How can a small protein grip a surface that combines the backbone of a β-strand, greasy side chains and charges of both signs? Polar groups that give up water need new partners, and nonpolar groups need a close fit. That is the problem posed by this site on a phosphotransferase from Pseudomonadota.

Target sequence: MLEKREWASLIPHAGTMCLLDEVMDWDATRLHARSASHLRPDNPLRADGMLHAVNLCEYAAQAMAVHGALRGRQAGGPAQPGLLVALRDVVLRVERIDDLPRRLQVHVECLIAMPGSLQYGFRVEHRGSLLASGRAAVMLQQGR

Starting minibinder: MKEGEIPFDIEIIENNDEYLVVKLTVFYEDGPKEHIFKVTKEEMKDDEGNFSPAAILKKAKKLL

Backbone model:
């Protein structure tokens, strides 16, 4: 388990826009994070007092960013920022998440690694129930 | 048994200095429906000036 101070500086999201609380575990292909930020009144993704479930895609995107950063640091190479270019087969099983009383469990897995691009699968759960799932395409930015 | 929720895709189809062009595809039982919208680079910035896909998701939500 990694506390926020051990990974948060590796991603560009800061302050209240840093949505994840902890990295529970990770390896070369996957990462598990958790968060209670959906319960915070100052969550920047709230609109009209509600946090819509589509925002779970942002939670997943941040988990992918953390995973890429941790994997790159472990390999000792320079940081290679990634750009999220597509979400595919996204299914939302709830409409809102601001009233869910426990932590969100965010899982991402790198399914395909190709030159310059990655494909991730993601799922977000609450109390063992699936809230959202999908795939993501990430384009790696190589020294321009 | 819960019926499946309607799946969707979001894809960046153009990225230039001023804006992104984004395609949302919602896969209804009777066929996919596409929506194309712009997100400015300014809208992509969060309150701290960092780029975030949250602005894309905000616009996509209105079309779901």
């Amino acid at each position: 388990m990694l506390e926020k101070r051990e990974w948060a500086s590796l991603i560009p999201h800061a302050g209240t826009m840093c949505l994840l609380d902890e990295v529970m575990d990770w390896d070369a292909t996957r990462l598990h994070a958790r968060s209670a930020s959906h319960l915070r009144p100052d969550n920047p993704l709230r609109a009209d007092g509600m946090l819509h479930a589509v925002n779970l895609c942002e939670y997943a995107a941040q988990a992918m960013a953390v995973h890429g950063a941790l994997r790159g640091r472990q390999a000792g190479g320079p940081a290679q920022p990634g750009l999220l270019v597509a979400l595919r087969d996204v299914v939302l099983r709830v409409e809102r998440i601001d009233d869910l009383p426990r932590r969100l469990q965010v899982h991402v897995e790198c399914l395909i690694a190709m030159p310059g691009s990655l494909q991730y699968g993601f799922r977000v759960e609450h109390r063992g129930s699936l809230l959202a799932s999908g795939r993501a395409a990430v384009m790696l930015q190589q020294g321009r | 048994m819960k019926e499946g929720e309607i799946p969707f895709d979001i894809e960046i189809i153009e990225n230039n200095d001023e804006y992104l062009v984004v395609k949302l595809t919602v896969f209804y039982e009777d066929g996919p429906k596409e929506h194309i919208f712009k997100v400015t680079k300014e809208e992509m910035k969060d309150d701290e000036g960092n780029f975030s896909p949250a602005a894309i998701l905000k616009k996509a939500k209105k079309l779901l």

All structures and binding effects here are computed, not measured. Each mutant is built on the best design so far and compared with it. Residues belong to the binder unless marked as the target's.

## Mutant 1

Do Ala54 to His and Lys61 to Asn strengthen or weaken the complex? In the second helix, Ala54 grazes target Met17, Leu45 and Glu58, while Lys61 rests on target His52 and Val54.

Result: Neither, as predicted. His54 settles against target Leu45 and Asn61 keeps lysine's partners, apparently changing little. The starting design stays.

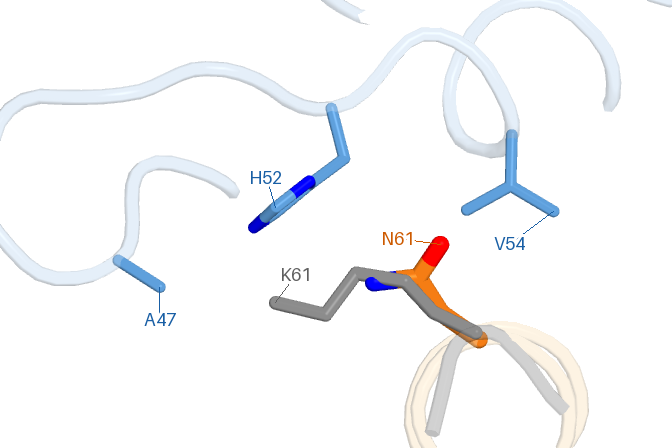
Lys61 to Asn near target His52 and Val54, with the old side chain gray, the new one orange and target residues blue. The close-ups each come from a single predicted structure, whose polar contacts are dashed; only those that persist from model to model count as bonds in the text.

## Mutant 2

Would Glu5 to Asp and Lys61 to Arg be considered affinity-maturing? Glu5, in the N-terminal loop, lies against target Val91 and Arg93; Lys61 meets target His52 and Val54.

Result: Yes, predicted affinity matures, and both substitutions are kept. Arg61 forms a salt bridge with target Asp48 and hydrogen-bonds to the backbone of target Ala47, as suits its broad guanidinium group. Asp5 retains target Val91, Ile6 pairs backbones with target Leu92, and Phe8 reaches target Val54, although salt bridges to target Arg88 disappear. Either substitution could be responsible.

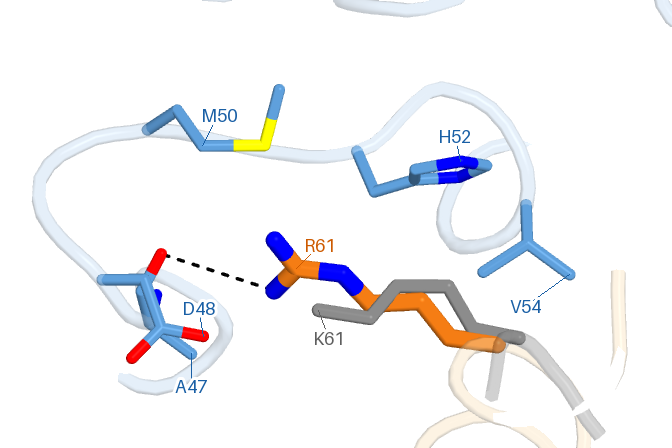
Lys61 to Arg beside target Ala47, Asp48 and His52.

## Mutant 3

Would Lys2 to Glu and Glu48 to Leu help or hurt the interaction? Lys2 sits near like-charged target Arg93, and the loop residue Glu48 hydrogen-bonds to the backbone of target Thr16.

Result: Neither, really, in the prediction, so neither is kept. Glu2 makes a salt bridge with target Arg93, while Leu48 only brushes target Pro12 and Ala14. A charge pair at the chain's end may be worth little in water.

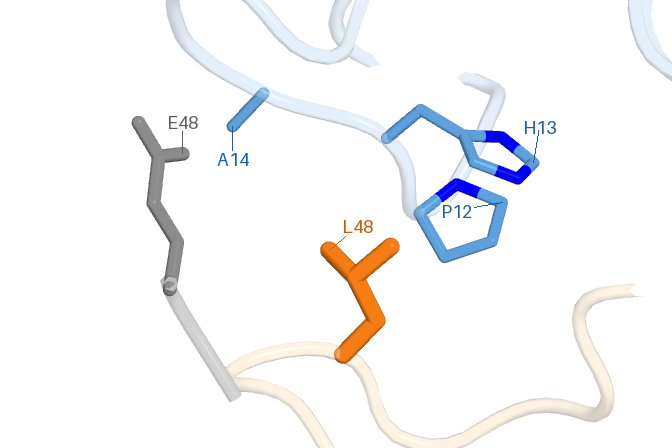
Glu48 to Leu near target Pro12, His13 and Ala14.

## Mutant 4

Do Asp5 to Glu and Arg61 to Ser strengthen or weaken the complex? Asp5 touches target Val91; Arg61 engages target Ala47, Asp48 and His52.

Result: They are predicted to weaken it and are dropped. Ser61 keeps only target His52, probably too short for arginine's polar partners. Glu5 shifts to target Arg93, and Ile6 leaves target Leu92, so both sites may contribute.

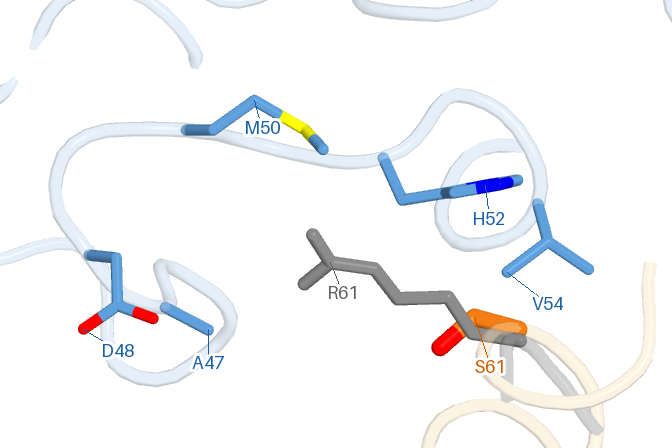
Arg61 to Ser near target Ala47, Asp48 and His52.

## Mutant 5

Would Glu48 to Leu and Leu64 to Thr mature affinity? Glu48 bonds to the backbone of target Thr16, and the C-terminal Leu64 covers target Val54.

Result: No, predicted affinity erodes sharply, and the pair is discarded. Leu48 meets target Ala14, but Thr64 has no lasting contact, and Ile6 and Phe8 lose hydrophobic partners. Since mutant 3 tolerated Leu48, the smaller, more polar Thr64 is the likelier cause.

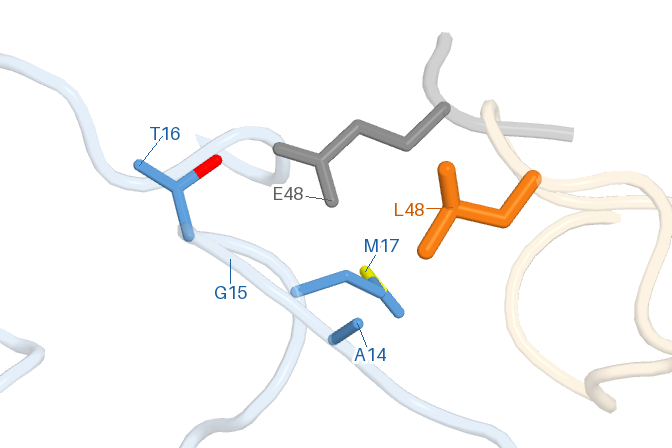
Glu48 to Leu near target Ala14 and Thr16.

## Mutant 6

Would Phe8 to Glu and Leu64 to Tyr help or hurt? Phe8, on the first strand, nestles among target Val54, Val90 and Leu92 and pairs backbones with target Val90. Leu64 also touches target Val54.

Result: They hurt the modelled interaction badly and are dropped. No reliable binding arrangement emerges, so new contacts cannot be read. Placing a carboxylate among greasy side chains is plausibly costly, though Tyr64 may also fit poorly.

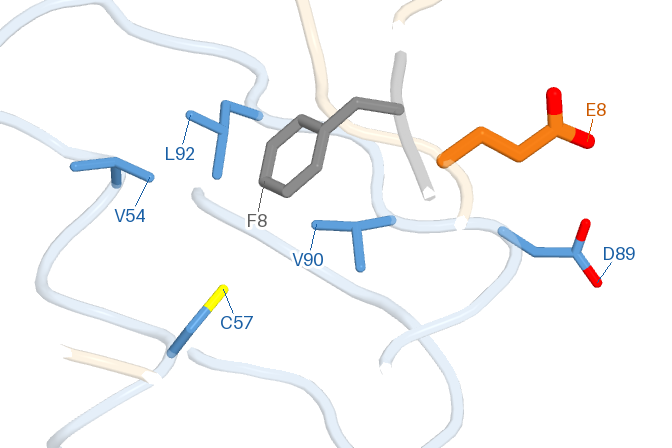
Phe8 to Glu, superimposed near target Val54, Val90 and Leu92.

## Mutant 7

Do Asp5 to Tyr and Asn15 to Ile strengthen or weaken the complex? Asp5 contacts target Val91, and the strand residue Asn15 skims target Leu83.

Result: The predicted complex weakens, and neither is kept. Ile15 remains peripheral, while Tyr5 moves onto target Arg93 and Ile6 parts from target Leu92. Glu5 showed the same shift, suggesting that a short side chain suits this loop.

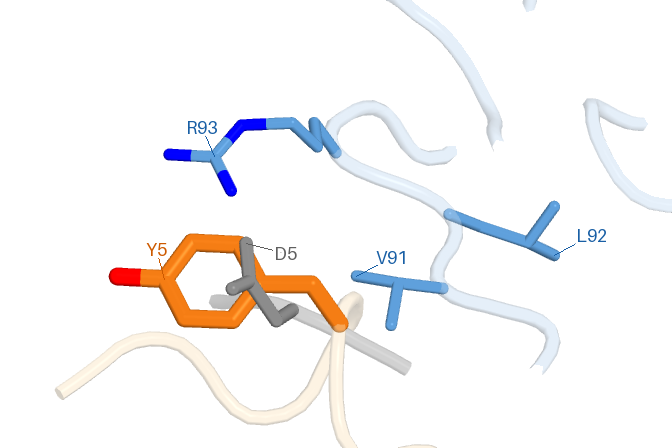
Asp5 to Tyr beside target Val91, Leu92 and Arg93.

## Mutant 8

Would Gly4 to Glu and Ala54 to Gly count as affinity-maturing? Gly4 lies lightly on target Leu92, as Ala54 does on target Met17, Leu45 and Glu58.

Result: No, computed affinity erodes, so both are dropped. Glu4 reaches target Val94 and Gly54 hardly meets target Leu45, while Ile6 loses target Leu92 and Pro53 loses target Leu84. Removing glycine may constrain the loop, and adding it may loosen the helix.

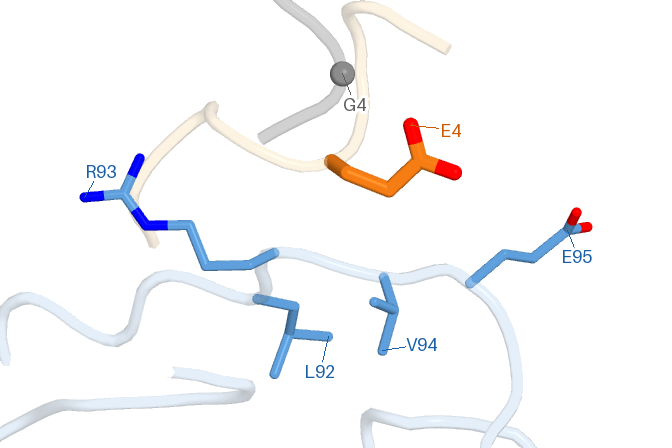
Gly4 to Glu near target Leu92, Arg93 and Val94.

## Mutant 9

Would Ile6 to Leu and Ile10 to Thr help or hurt? These strand residues make both backbone hydrogen bonds and nonpolar contacts, Ile6 with target Leu92 and Ile10 with target Leu87.

Result: They hurt, by prediction, and are discarded. Leu6 loses its pairing and just grazes target Val90. Thr10 holds target Leu87 and adds hydrogen bonds there and to target Arg88. These may not repay the loss of isoleucine's greasy, strand-favoring shape.

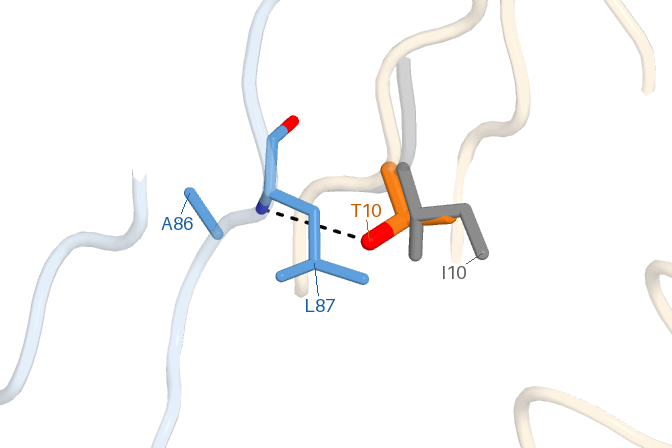
Ile10 to Thr beside target Ala86 and Leu87.

## Mutant 10

Do Asp5 to Tyr and Asp9 to Phe strengthen or weaken the complex? Asp5 touches target Val91. On the strand, Asp9 leans on target Arg88 and bonds to the backbone of target Asp89, despite their like charges.

Result: They weaken it greatly in the model and are dropped. Tyr5 again moves to target Arg93; Phe9 lies on target Arg88 and Asp89 but cannot supply aspartate's hydrogen bond. That may explain the steeper fall than in mutant 7.

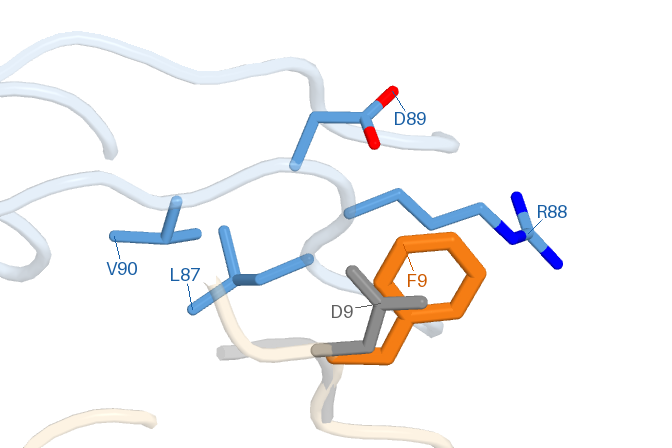
Asp9 to Phe beside target Arg88 and Asp89.

## Mutant 11

Would Asp9 to Glu and Leu64 to Pro mature affinity? Asp9 contacts target Arg88 and the backbone of target Asp89; Leu64 rests on target Val54.

Result: No, predicted affinity erodes steeply, and neither is kept. Glu9 gains a salt bridge to target Arg88 but gives up the backbone bond, and Pro64 makes no steady contact. Both positions have figured in earlier large losses, so either could matter.

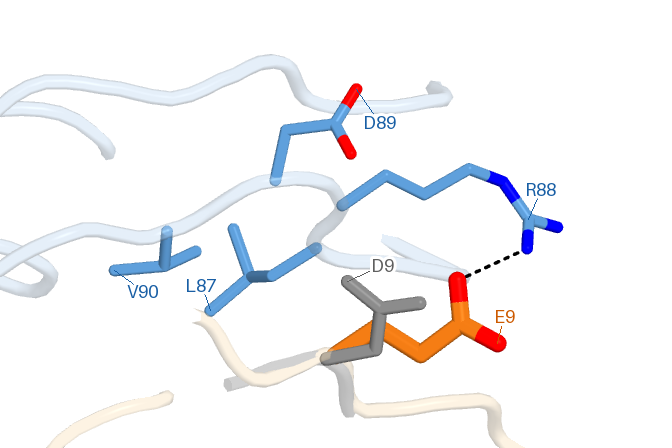
Asp9 to Glu beside target Arg88 and Asp89.

## Mutant 12

Would Pro7 to Glu and Asn50 to Ile help or hurt? Pro7, on the strand, brushes target Val90 and Val91, while the loop residue Asn50 touches target Pro12.

Result: Neither, really, as computed, and the best design so far stands. Glu7 leans on target Val91 and Ile50 keeps target Pro12. These contacts seem undemanding about polarity.

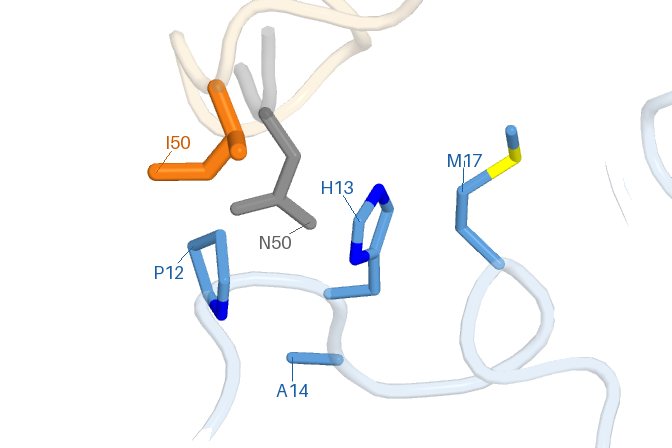
Asn50 to Ile near target Pro12 and His13.

## Mutant 13

Do Glu48 to Arg and Asn50 to Ser strengthen or weaken the complex? Glu48 bonds to the backbone of target Thr16, and Asn50 meets target Pro12.

Result: They are predicted to do neither and are not kept. Both new side chains touch target Pro12. Even a charge reversal passes, suggesting that this stretch stays largely in water.

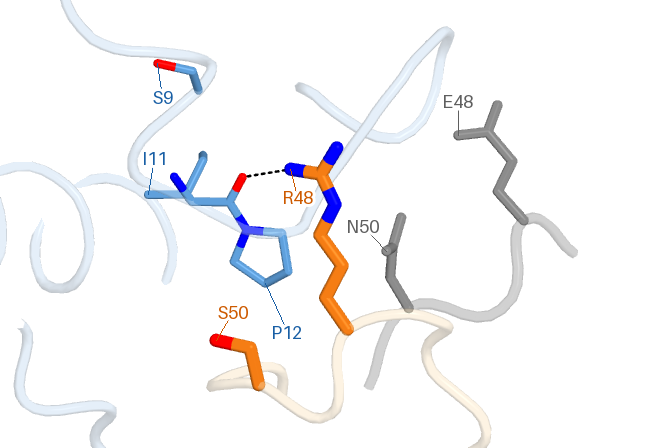
Asn50 to Ser and Glu48 to Arg near target Ile11 and Pro12.

## Mutant 14

Would Phe8 to Glu and Phe51 to Ile be considered affinity-maturing? Phe8 sits among target Val54, Val90 and Leu92; the loop residue Phe51 scarcely reaches target His13.

Result: No, predicted affinity erodes severely, and both are dropped. Again the binder finds no dependable placement. Glu8 is common to both such cases, pointing to the lost ring and added charge, though it is never tested alone.

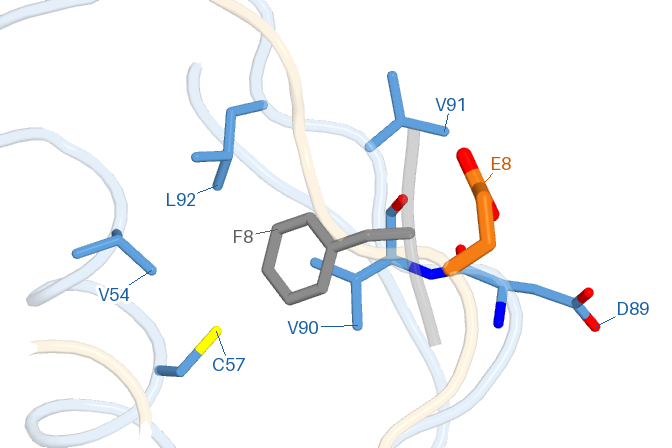
Phe8 to Glu, superimposed beside target Val54, Val90 and Leu92.

## Mutant 15

Would Asp47 to Phe and Phe51 to Gln help or hurt? Asp47, in the first helix, has no consistent target partner, and Phe51 grazes target His13.

Result: They help the predicted interaction, and both are carried forward. Phe47 lies against target Met17 and Leu45, Gln51 meets target Pro12, Glu48 now touches target Pro12 and His13, and Pro53 reaches target Ala61. The ring probably covers an unused greasy patch, but Gln51 may share the credit.

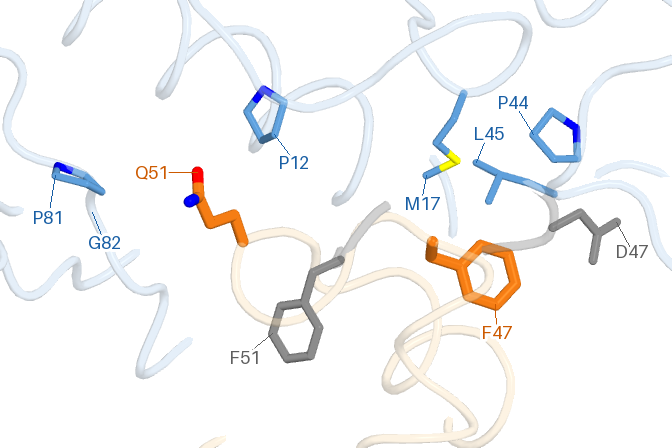
Phe51 to Gln and Asp47 to Phe near target Pro12, Met17 and Leu45.

## Mutant 16

Do Pro7 to Val and Leu63 to Tyr strengthen or weaken the complex? Pro7 skims target Val90 and Val91; Leu63, in the second helix, has no regular target contact.

Result: Neither, in the model, so both are left out. Val7 rests on target Val91, as Glu7 did, and Tyr63 stays off the interface. Neither position appears selective.

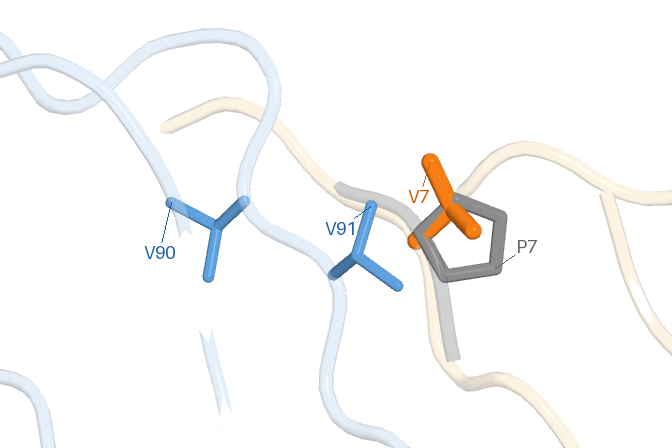
Pro7 to Val beside target Val90 and Val91.

## Mutant 17

Would Glu48 to Gly and Pro53 to Ile mature affinity? Glu48 touches target Pro12 and His13, while Pro53, early in the second helix, contacts target Glu58, Ala61 and Leu84.

Result: No, predicted affinity stays flat, and neither is kept. Ile53 adds target Cys57, and its freed backbone NH can bond to target Glu58. Gly48 loses contact, however, and Asp5 and Ile6 leave their partners, so gains and losses may cancel.

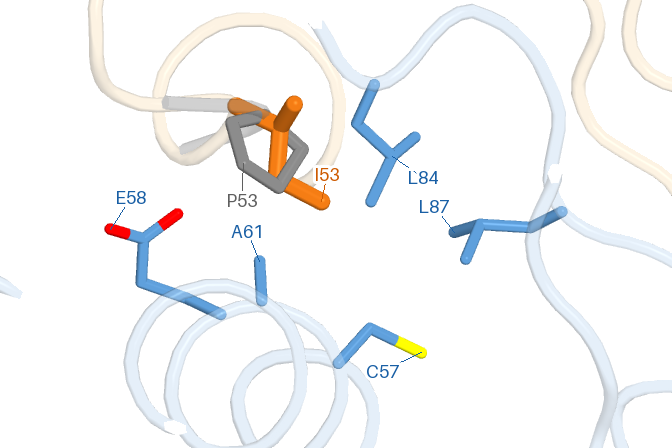
Pro53 to Ile among target Cys57, Glu58, Ala61 and Leu84.

## What does this target want?

The overall best is mutant 15, which carries Glu5 to Asp, Asp47 to Phe, Phe51 to Gln and Lys61 to Arg. Its interface is confidently modelled, and it is predicted to bind far better than the start.

Final sequence: MKEGDIPFDIEIIENNDEYLVVKLTVFYEDGPKEHIFKVTKEEMKDFEGNQSPAAILKKARKLL

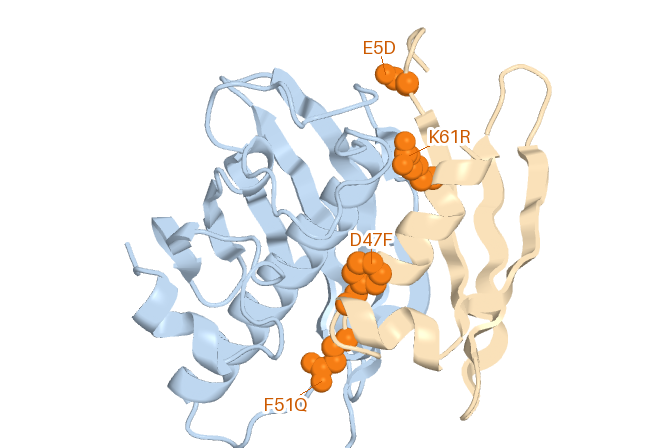
The final complex, with the target pale blue, the binder pale orange and side chains that differ from the start as orange spheres.

The predictions favor a strand in which Ile6, Phe8, Ile10 and Ile12 pair backbones with target Leu92, Val90, Leu87 and Val85 while covering them with nonpolar side chains. Phe8, Leu57 and Leu64 gather around target Val54, Pro53 meets target Ala61 and Leu84, and Phe47 covers target Met17 and Leu45.

Around these greasy contacts, the models favor polar groups of the proper reach: Asp5 by target Val91 and Arg93, Asp9 at the backbone of target Asp89, Ser52 at target Glu58, and Arg61 at target Asp48. Positions 2, 7, 48, 50 and 63 look permissive.

Because substitutions came in pairs, individual effects remain inferences. The predictions nonetheless argue against a charge at position 8, replacing Asp9 or Leu64, enlarging Asp5, or trading nonpolar packing and backbone bonds for extra salt bridges to target Arg88.